The target is a NIPSNAP domain-containing protein from a Chloroflexota bacterium; the sequence shown may be one domain of it. The binder is a nanobody that meets it through three loops, CDR1, CDR2 and CDR3. Every structure, contact and outcome below was computed by a structure prediction model, and none was measured in a laboratory.

Target sequence: MPMFRRVLTGRVAPGKHGEFLRAVEEALDYQSARGIEARFSVWDAITGQASTVEIVAEFEDLRELEQFEELAAQDQEFAKLRRAVREAMVFDSAVINIYRNLV

Starting binder sequence: QVQLQESGGGSVQAGGSLRLSCVASGSIDSIRIRDWYRQAPGKQRELVAGISRFGYTRYGDFVKGRFTISRDNAKNTVYLQMDSLKPEDTAVYYCAARLGFRFRGEADYWGHGTQVTVSS

A model of the two together, with the target as the first chain:
Amino acid sequence: MPMFRRVLTGRVAPGKHGEFLRAVEEALDYQSARGIEARFSVWDAITGQASTVEIVAEFEDLRELEQFEELAAQDQEFAKLRRAVREAMVFDSAVINIYRNLV
Amino acid sequence: QVQLQESGGGSVQAGGSLRLSCVASGSIDSIRIRDWYRQAPGKQRELVAGISRFGYTRYGDFVKGRFTISRDNAKNTVYLQMDSLKPEDTAVYYCAARLGFRFRGEADYWGHGTQVTVSS
Repeated sequence: MPMFRRVLTGRVAPGKHGEFLRAVEEALDYQSARGIEARFSVWDAITGQASTVEIVAEFEDLRELEQFEELAAQDQEFAKLRRAVREAMVFDSAVINIYRNLV
Repeated sequence: QVQLQESGGGSVQAGGSLRLSCVASGSIDSIRIRDWYRQAPGKQRELVAGISRFGYTRYGDFVKGRFTISRDNAKNTVYLQMDSLKPEDTAVYYCAARLGFRFRGEADYWGHGTQVTVSS
């Protein structure tokens, strides 16, 4: 059964860990209120480059992924909330990859 | 670990209004979303409204602006204002709480439900 993962990886800016967590929690709450069905998790790296984080969204199928992408493209409040997350991160450190489950 | 207690149900004529309340107690700091669901006899439980910790709201399609969810954080209470009630709104209304960022499946905690009956 295919499952998709959208992974944002980046680094939290020095001194902004509290701001980052607050911004992420608010963005996740907003997505829930808009009916996005993805499962979300946020990870802090314990090895490798310092302050590295991952924001993970898991989707059951393409329909769920497309619903998320539509919100991301069209919703101004979500855009503001995502900007707040990026403002707590090291400039230009965030990379987004979307994976399809192979097994 | 979380207890939810509904109140405010009752009987009303079509076109009338009711306000439901749901107070939460216990480990309330862990609650991210408070929802109202309803279930009529023989039907599946359906989302009526939800409100997040930060105040973002969502509504079932059938609501069409007739119901409003709100909260009072000082009292740990969520309200559902139901206006322009119709006989098809007759159901048991349940308060529910979600602890995590996972939104599939059932809520983590449920209240006992309160009956709303709308007569024509």

Residues are numbered sequentially along each chain. The target's site is mostly helical and strongly acidic. In the starting model, the binder's CDR1 and CDR2 lie over target helix residues E25, E26 and D29, with S32 and A33 close by. Its CDR3 reaches L28, the strand residues R39 and E58, and the acids E60 and E64. The binder brings several arginines and aromatics to this surface. Each round below tries an edit on the best design so far.

## Round 1: R32H

R32, in the binder's CDR1, formed a salt bridge with the target's E25. The edit put histidine there. By the score, the edited design was inferior to the starting design, which remained the best so far. The model gave no trustworthy placement for H32, so its contacts can't be read. A likely reason is charge: histidine is mostly neutral at ordinary pH and makes a weaker partner for an acid.

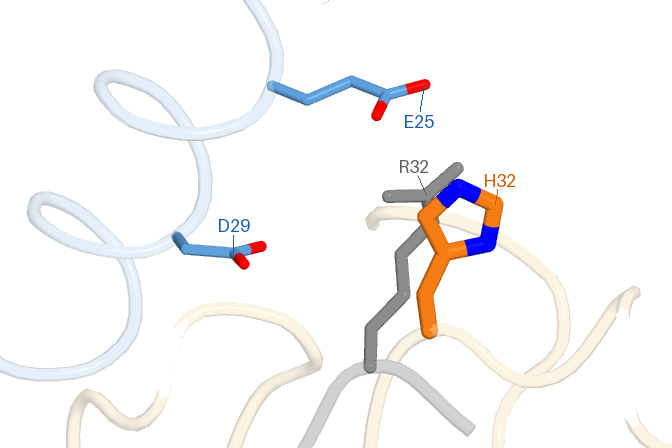
Close-up of R32H, with the old side chain gray, the new one orange and the target's E25 and D29 blue. Here and below, any dashes link polar atoms that lie close in one sampled model; the discussion ignores those that don't recur across predictions.

## Round 2: R58N

R58, in CDR2, hydrogen-bonded through its side chain to the backbone of the target's S32 and packed against A33. The edit was asparagine. It scored below the best design so far and was dropped. The pose was too uncertain to show what N58 touches, but asparagine is shorter and uncharged, so it probably could not replace arginine's reach or its positive charge.

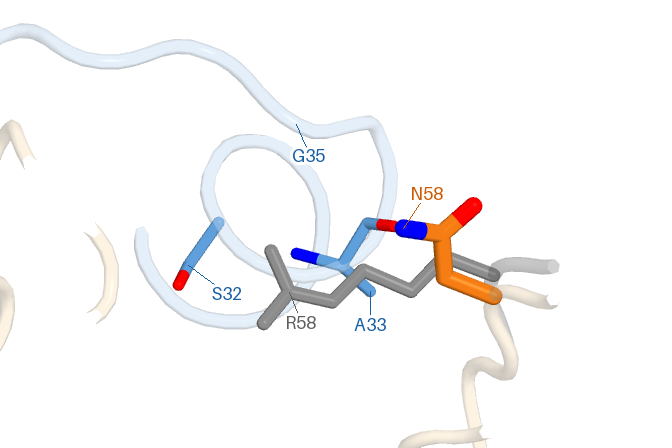
Close-up of R58N beside the target's S32, A33 and G35.

## Round 3: F103Y

F103, in CDR3, packed on the target's S32. Tyrosine adds a hydroxyl to the same ring. The score was about level, so the best design so far kept F103. In the model, Y103 still packed on S32 and gained hydrogen bonds to D29 and to the backbone of L28. The contacts don't explain why these brought no predicted gain.

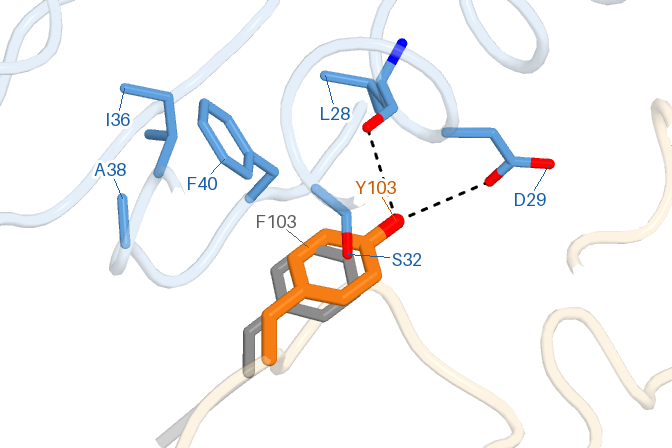
Close-up of F103Y with the target's L28, D29, S32, I36, A38 and F40.

## Round 4: I33L/R104G

Two edits came together. I33, in CDR1, made only slight contact with the target's S32. R104, in CDR3, formed salt bridges with E60 and E64, packed on E60, and hydrogen-bonded to the backbone of E58. The pair scored below the best design so far, which stayed unchanged. Neither new residue was confidently placed. Glycine has no side chain to replace arginine's charge, a plausible cause, though the pairing leaves I33L's share unknown.

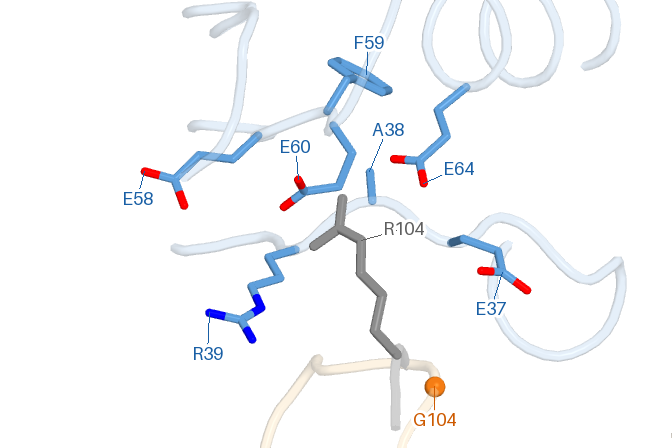
Close-up of R104G with the target's E37, A38, R39, E58, F59, E60 and E64.

## Round 5: R53K

R53, in CDR2, grazed the target's E25 and D29. The edit kept the positive charge but changed arginine to lysine. This design scored above the previous best and was carried forward. The backbone of K53 now hydrogen-bonded to D29, and the binder's F103 also packed on L28. Since the charge is the same, the slimmer side chain may have let the loop settle closer.

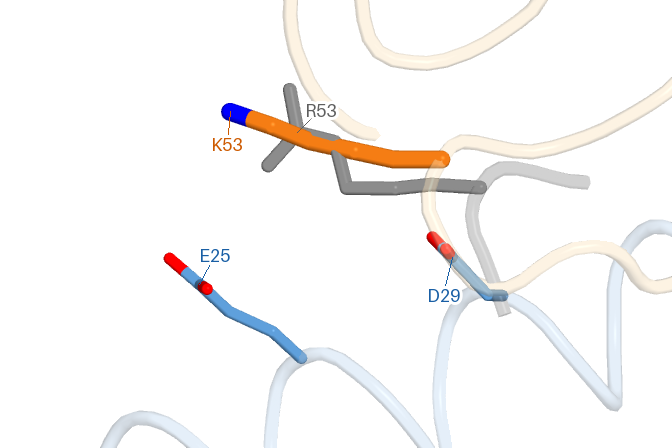
Close-up of R53K with the target's E25 and D29.

## Round 6: R32D

In the new best design, R32 formed salt bridges with both E25 and D29 of the target. The edit reversed its charge. The result was inferior by the score, and R32 stayed. D32 sat near D29, a like charge, and repulsion is the probable reason. The binder's S52 and Y56 both lost their packing on D29, while K53 gained a salt bridge with E25 and Y56 packed on E77.

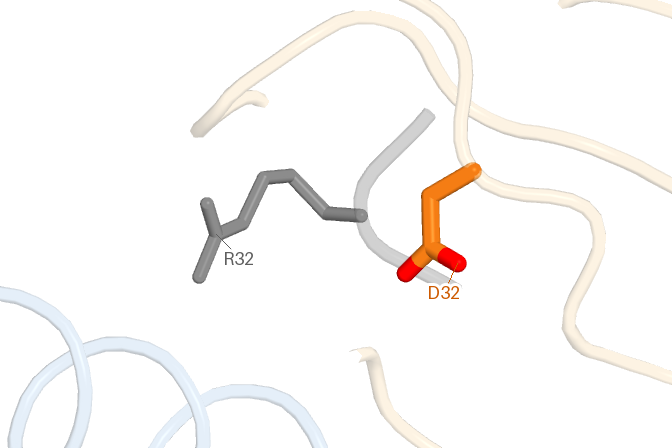
Close-up of R32D, with the old binder laid onto the new pose and no target residue close enough to be drawn.

## Round 7: Y56L

Y56, in CDR2, hydrogen-bonded to the target's E26 and packed on E26, D29 and Y30. Leucine is greasy too, but has neither ring nor hydroxyl. The score fell far below that of the best design so far, so Y56 was kept. No reliable pose emerged for L56. Losing both the aromatic surface and the hydrogen bond would fit so large a drop.

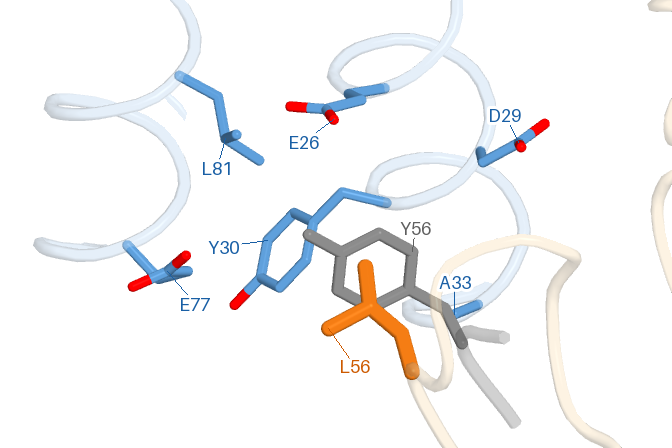
Close-up of Y56L with the target's E26, D29, Y30, A33, E77 and L81.

## Round 8: S52T

S52, in CDR2, packed on the target's D29. Threonine keeps the hydroxyl and adds a methyl group. It was superior by the score and became part of the best design so far. T52 kept the packing on D29 and added a hydrogen bond to it, which may account for the predicted gain.

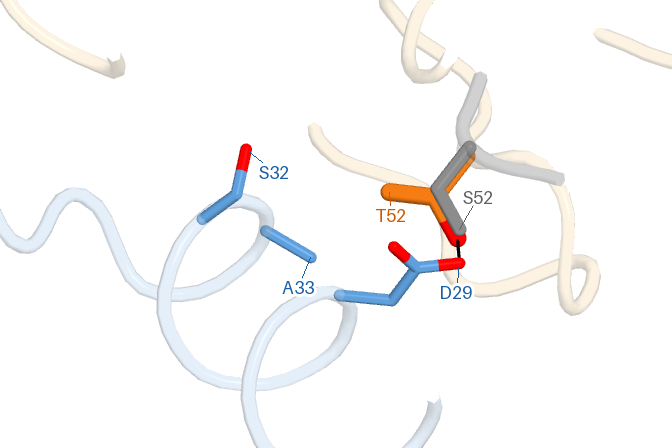
Close-up of S52T with the target's D29, S32 and A33.

## Round 9: T52G/R102G

Both edits brought in glycine. T52 had the hydrogen bond and packing on the target's D29; R102, in CDR3, packed on the target's R39. Together they scored above the previous best, and both were carried forward. G52 now hardly met D29, while the backbone of G102 hydrogen-bonded to S32. Elsewhere K53 gained a salt bridge with E25, and the backbone of G55 bonded to D29; R32 lost its salt bridge with D29, and R58 its bond to the backbone of S32. Taking a positive charge away from R39 may have helped, but this round alone can't divide the credit.

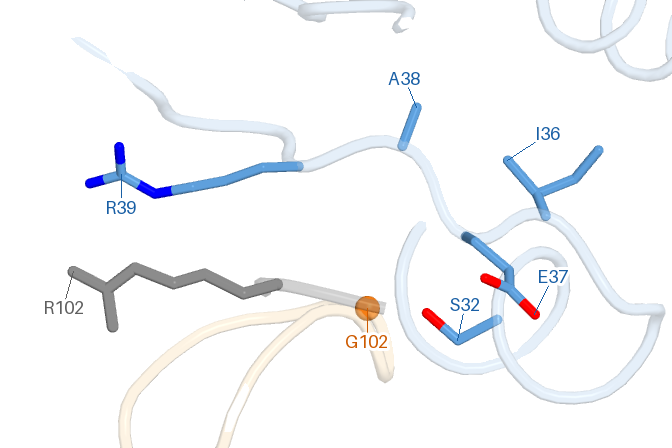
Close-up of R102G with the target's S32, I36, E37, A38 and R39.

## Round 10: F101G

F101, in CDR3, packed on the target's E25, L28 and D29. The edit removed its whole side chain. The design scored below the best so far, and F101 stayed. G101 made only faint contact with S32, and R32 lost its salt bridge with E25. The missing aromatic surface is the likely cause.

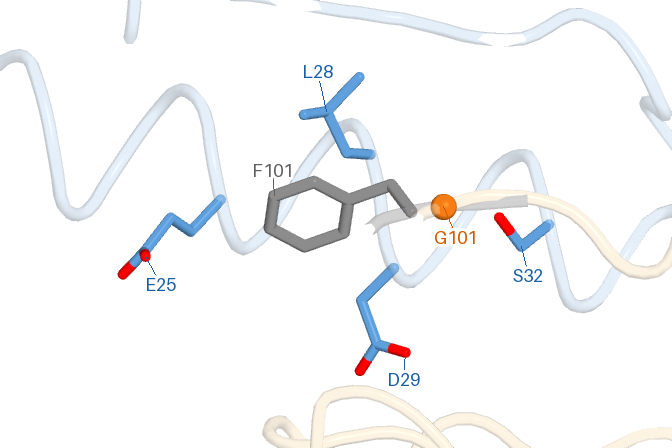
Close-up of F101G with the target's E25, L28, D29 and S32.

## Round 11: Y56L

This edit had been tried before, but now the binder carried K53, G52 and G102. Y56 still hydrogen-bonded to the target's E26 and packed on E26, D29 and Y30. Again the score dropped far below the best design so far, and Y56 remained. L56 had no dependable placement this time either. The same inference holds: leucine offers no ring and no hydrogen bond.

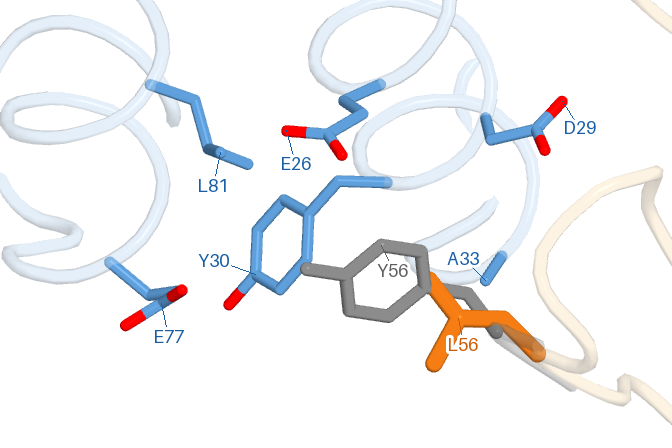
Close-up of Y56L in the later design, with the target's E26, D29, Y30, A33, E77 and L81.

## Round 12: G102R

G102 touched the target through its backbone, hydrogen-bonded to S32. This edit restored the original arginine while leaving G52 in place. It was far inferior by the score, so G102 stayed. R102 packed on R39 again, F101 packed on F40, and the backbone bonds from G102 to S32 and from G55 to D29 were gone. Two positive charges side by side probably contribute, and in this design the value of G102 is now isolated.

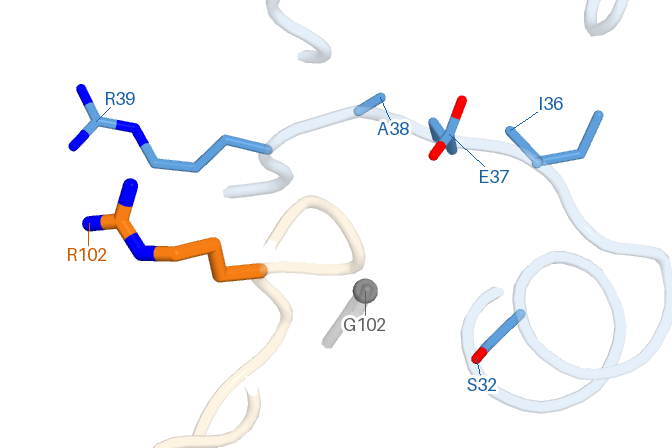
Close-up of G102R with the target's S32, I36, E37, A38 and R39.

## Round 13: K53N/R58K

K53 had a salt bridge with the target's E25 and a backbone hydrogen bond to D29; R58 packed on A33. The two edits together scored about even with the best design so far, which was left unchanged. N53 kept the backbone bond but lost the salt bridge, and K58 still packed on A33. Lysine preserves the charge at 58, which may be why little changed, though opposing effects could also have cancelled.

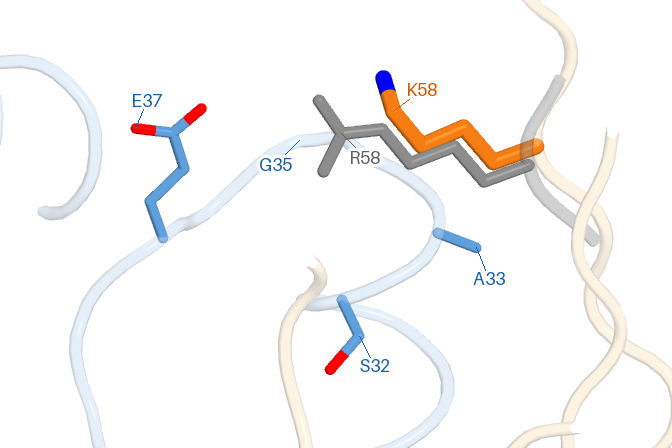
Close-up of R58K with the target's S32, A33, G35 and E37.

## Round 14: G52S/R104Y

G52 hardly met the target's D29. R104 had a salt bridge with E64, a side-chain hydrogen bond to the backbone of E58, and packing on E37 and E60. The pair scored far below the best design so far, and neither edit was kept. S52 packed on D29, but Y104 only skimmed R39, and F103 lost its packing on S32. Loss of positive charge among these acids is the likelier cause, but the round doesn't separate the edits.

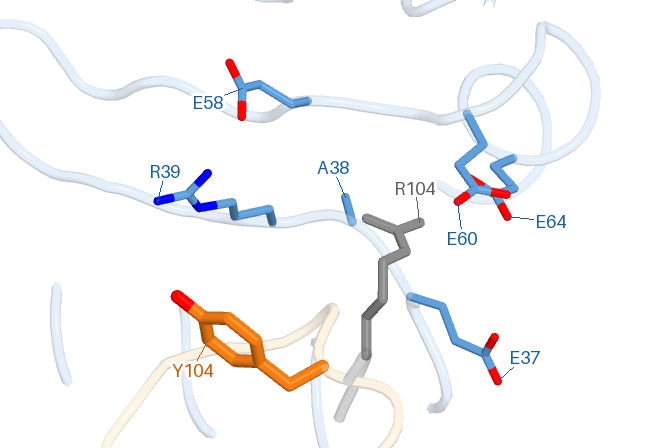
Close-up of R104Y with the target's E37, A38, R39, E58, E60 and E64.

## Round 15: F101Y

F101 packed on the target's E25, L28 and D29. Tyrosine keeps the ring and adds a hydroxyl. The edited design was superior by the score and became the best so far. Y101 held all three packing contacts and gained a hydrogen bond to E25, a reasonable explanation for the predicted improvement.

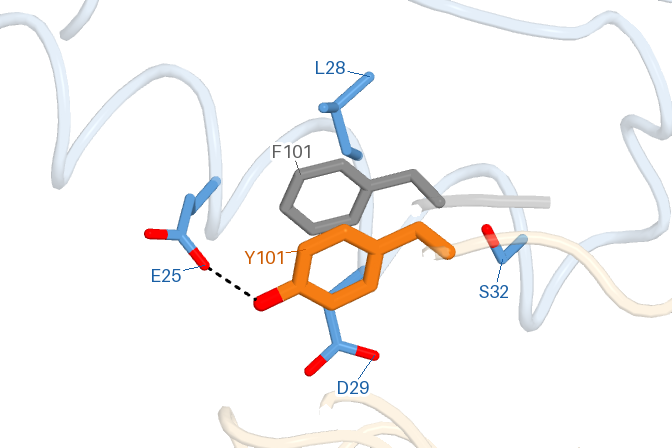
Close-up of F101Y with the target's E25, L28, D29 and S32.

## Round 16: G52R

G52 still made little contact with the target's D29. The edit put a long, charged side chain there. It scored below the best design so far, so G52 stayed. R52 packed on D29, S32 and A33 and hydrogen-bonded to S32, yet K53 lost its salt bridge with E25. The bulky newcomer may have disturbed its neighbor.

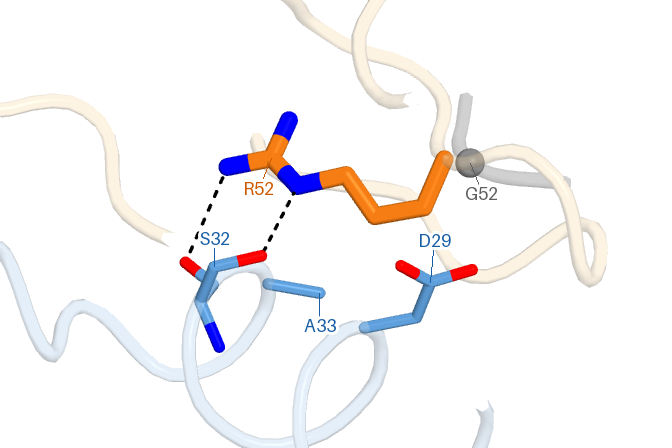
Close-up of G52R with the target's D29, S32 and A33.

## Round 17: R58D

R58 packed on the target's A33 and formed a salt bridge with E37. The edit reversed its charge. By the score it was inferior, and R58 was retained. D58 still packed on A33, but Y101 moved from E25 to F40, and F103 left S32 for P2. An acid facing E37 would be repelled, which probably explains the result.

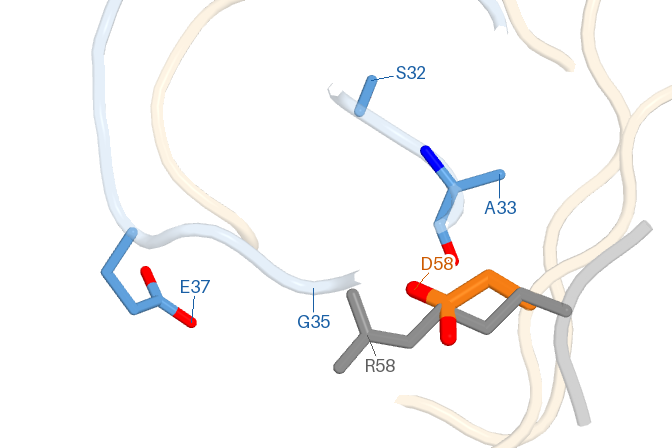
Close-up of R58D with the target's S32, A33, G35 and E37.

## The final design

The best design overall came from the F101Y round. It differs from the start by S52G, R53K, F101Y and R102G, and scored far above it.

Final binder sequence: QVQLQESGGGSVQAGGSLRLSCVASGSIDSIRIRDWYRQAPGKQRELVAGIGKFGYTRYGDFVKGRFTISRDNAKNTVYLQMDSLKPEDTAVYYCAARLGYGFRGEADYWGHGTQVTVSS

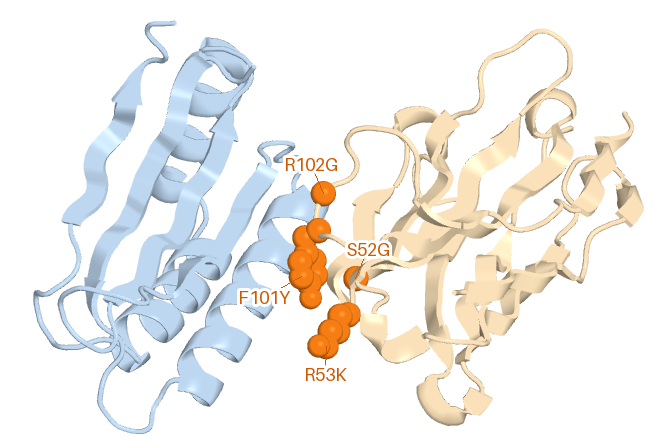
The whole final complex, target pale blue and binder pale orange, with the side chains that differ from the start as orange spheres.

## What this target wants from a binder

The predictions favor positive charge set against the target's acids. At 32, arginine pairs with E25, and neither histidine nor aspartate held up. At 58, a positive residue suits the ground near A33 and E37; asparagine and aspartate scored lower, while lysine was tolerated alongside K53N. R104 appears to matter for E60 and E64, though both of its replacements were tested with a second edit. Lysine at 53 was favored over arginine.

Aromatics with a polar edge do well beside the helix. Y56 should stay, since leucine failed badly twice, and tyrosine at 101 was favored over phenylalanine, with glycine worse. At 103, phenylalanine and tyrosine scored alike. F54 packs on R22, E25, E26 and D29 but was never varied.

Small residues matter too. Glycine at 102 is favored over arginine, which sits against the target's R39. At 52, threonine improved on serine in an earlier design, and glycine arrived together with R102G, so its own contribution is unproven; arginine there scored worse despite more contacts.

The things to avoid are acids facing this acidic surface, positive charge against R39, and the assumption that an added contact always means stronger predicted binding.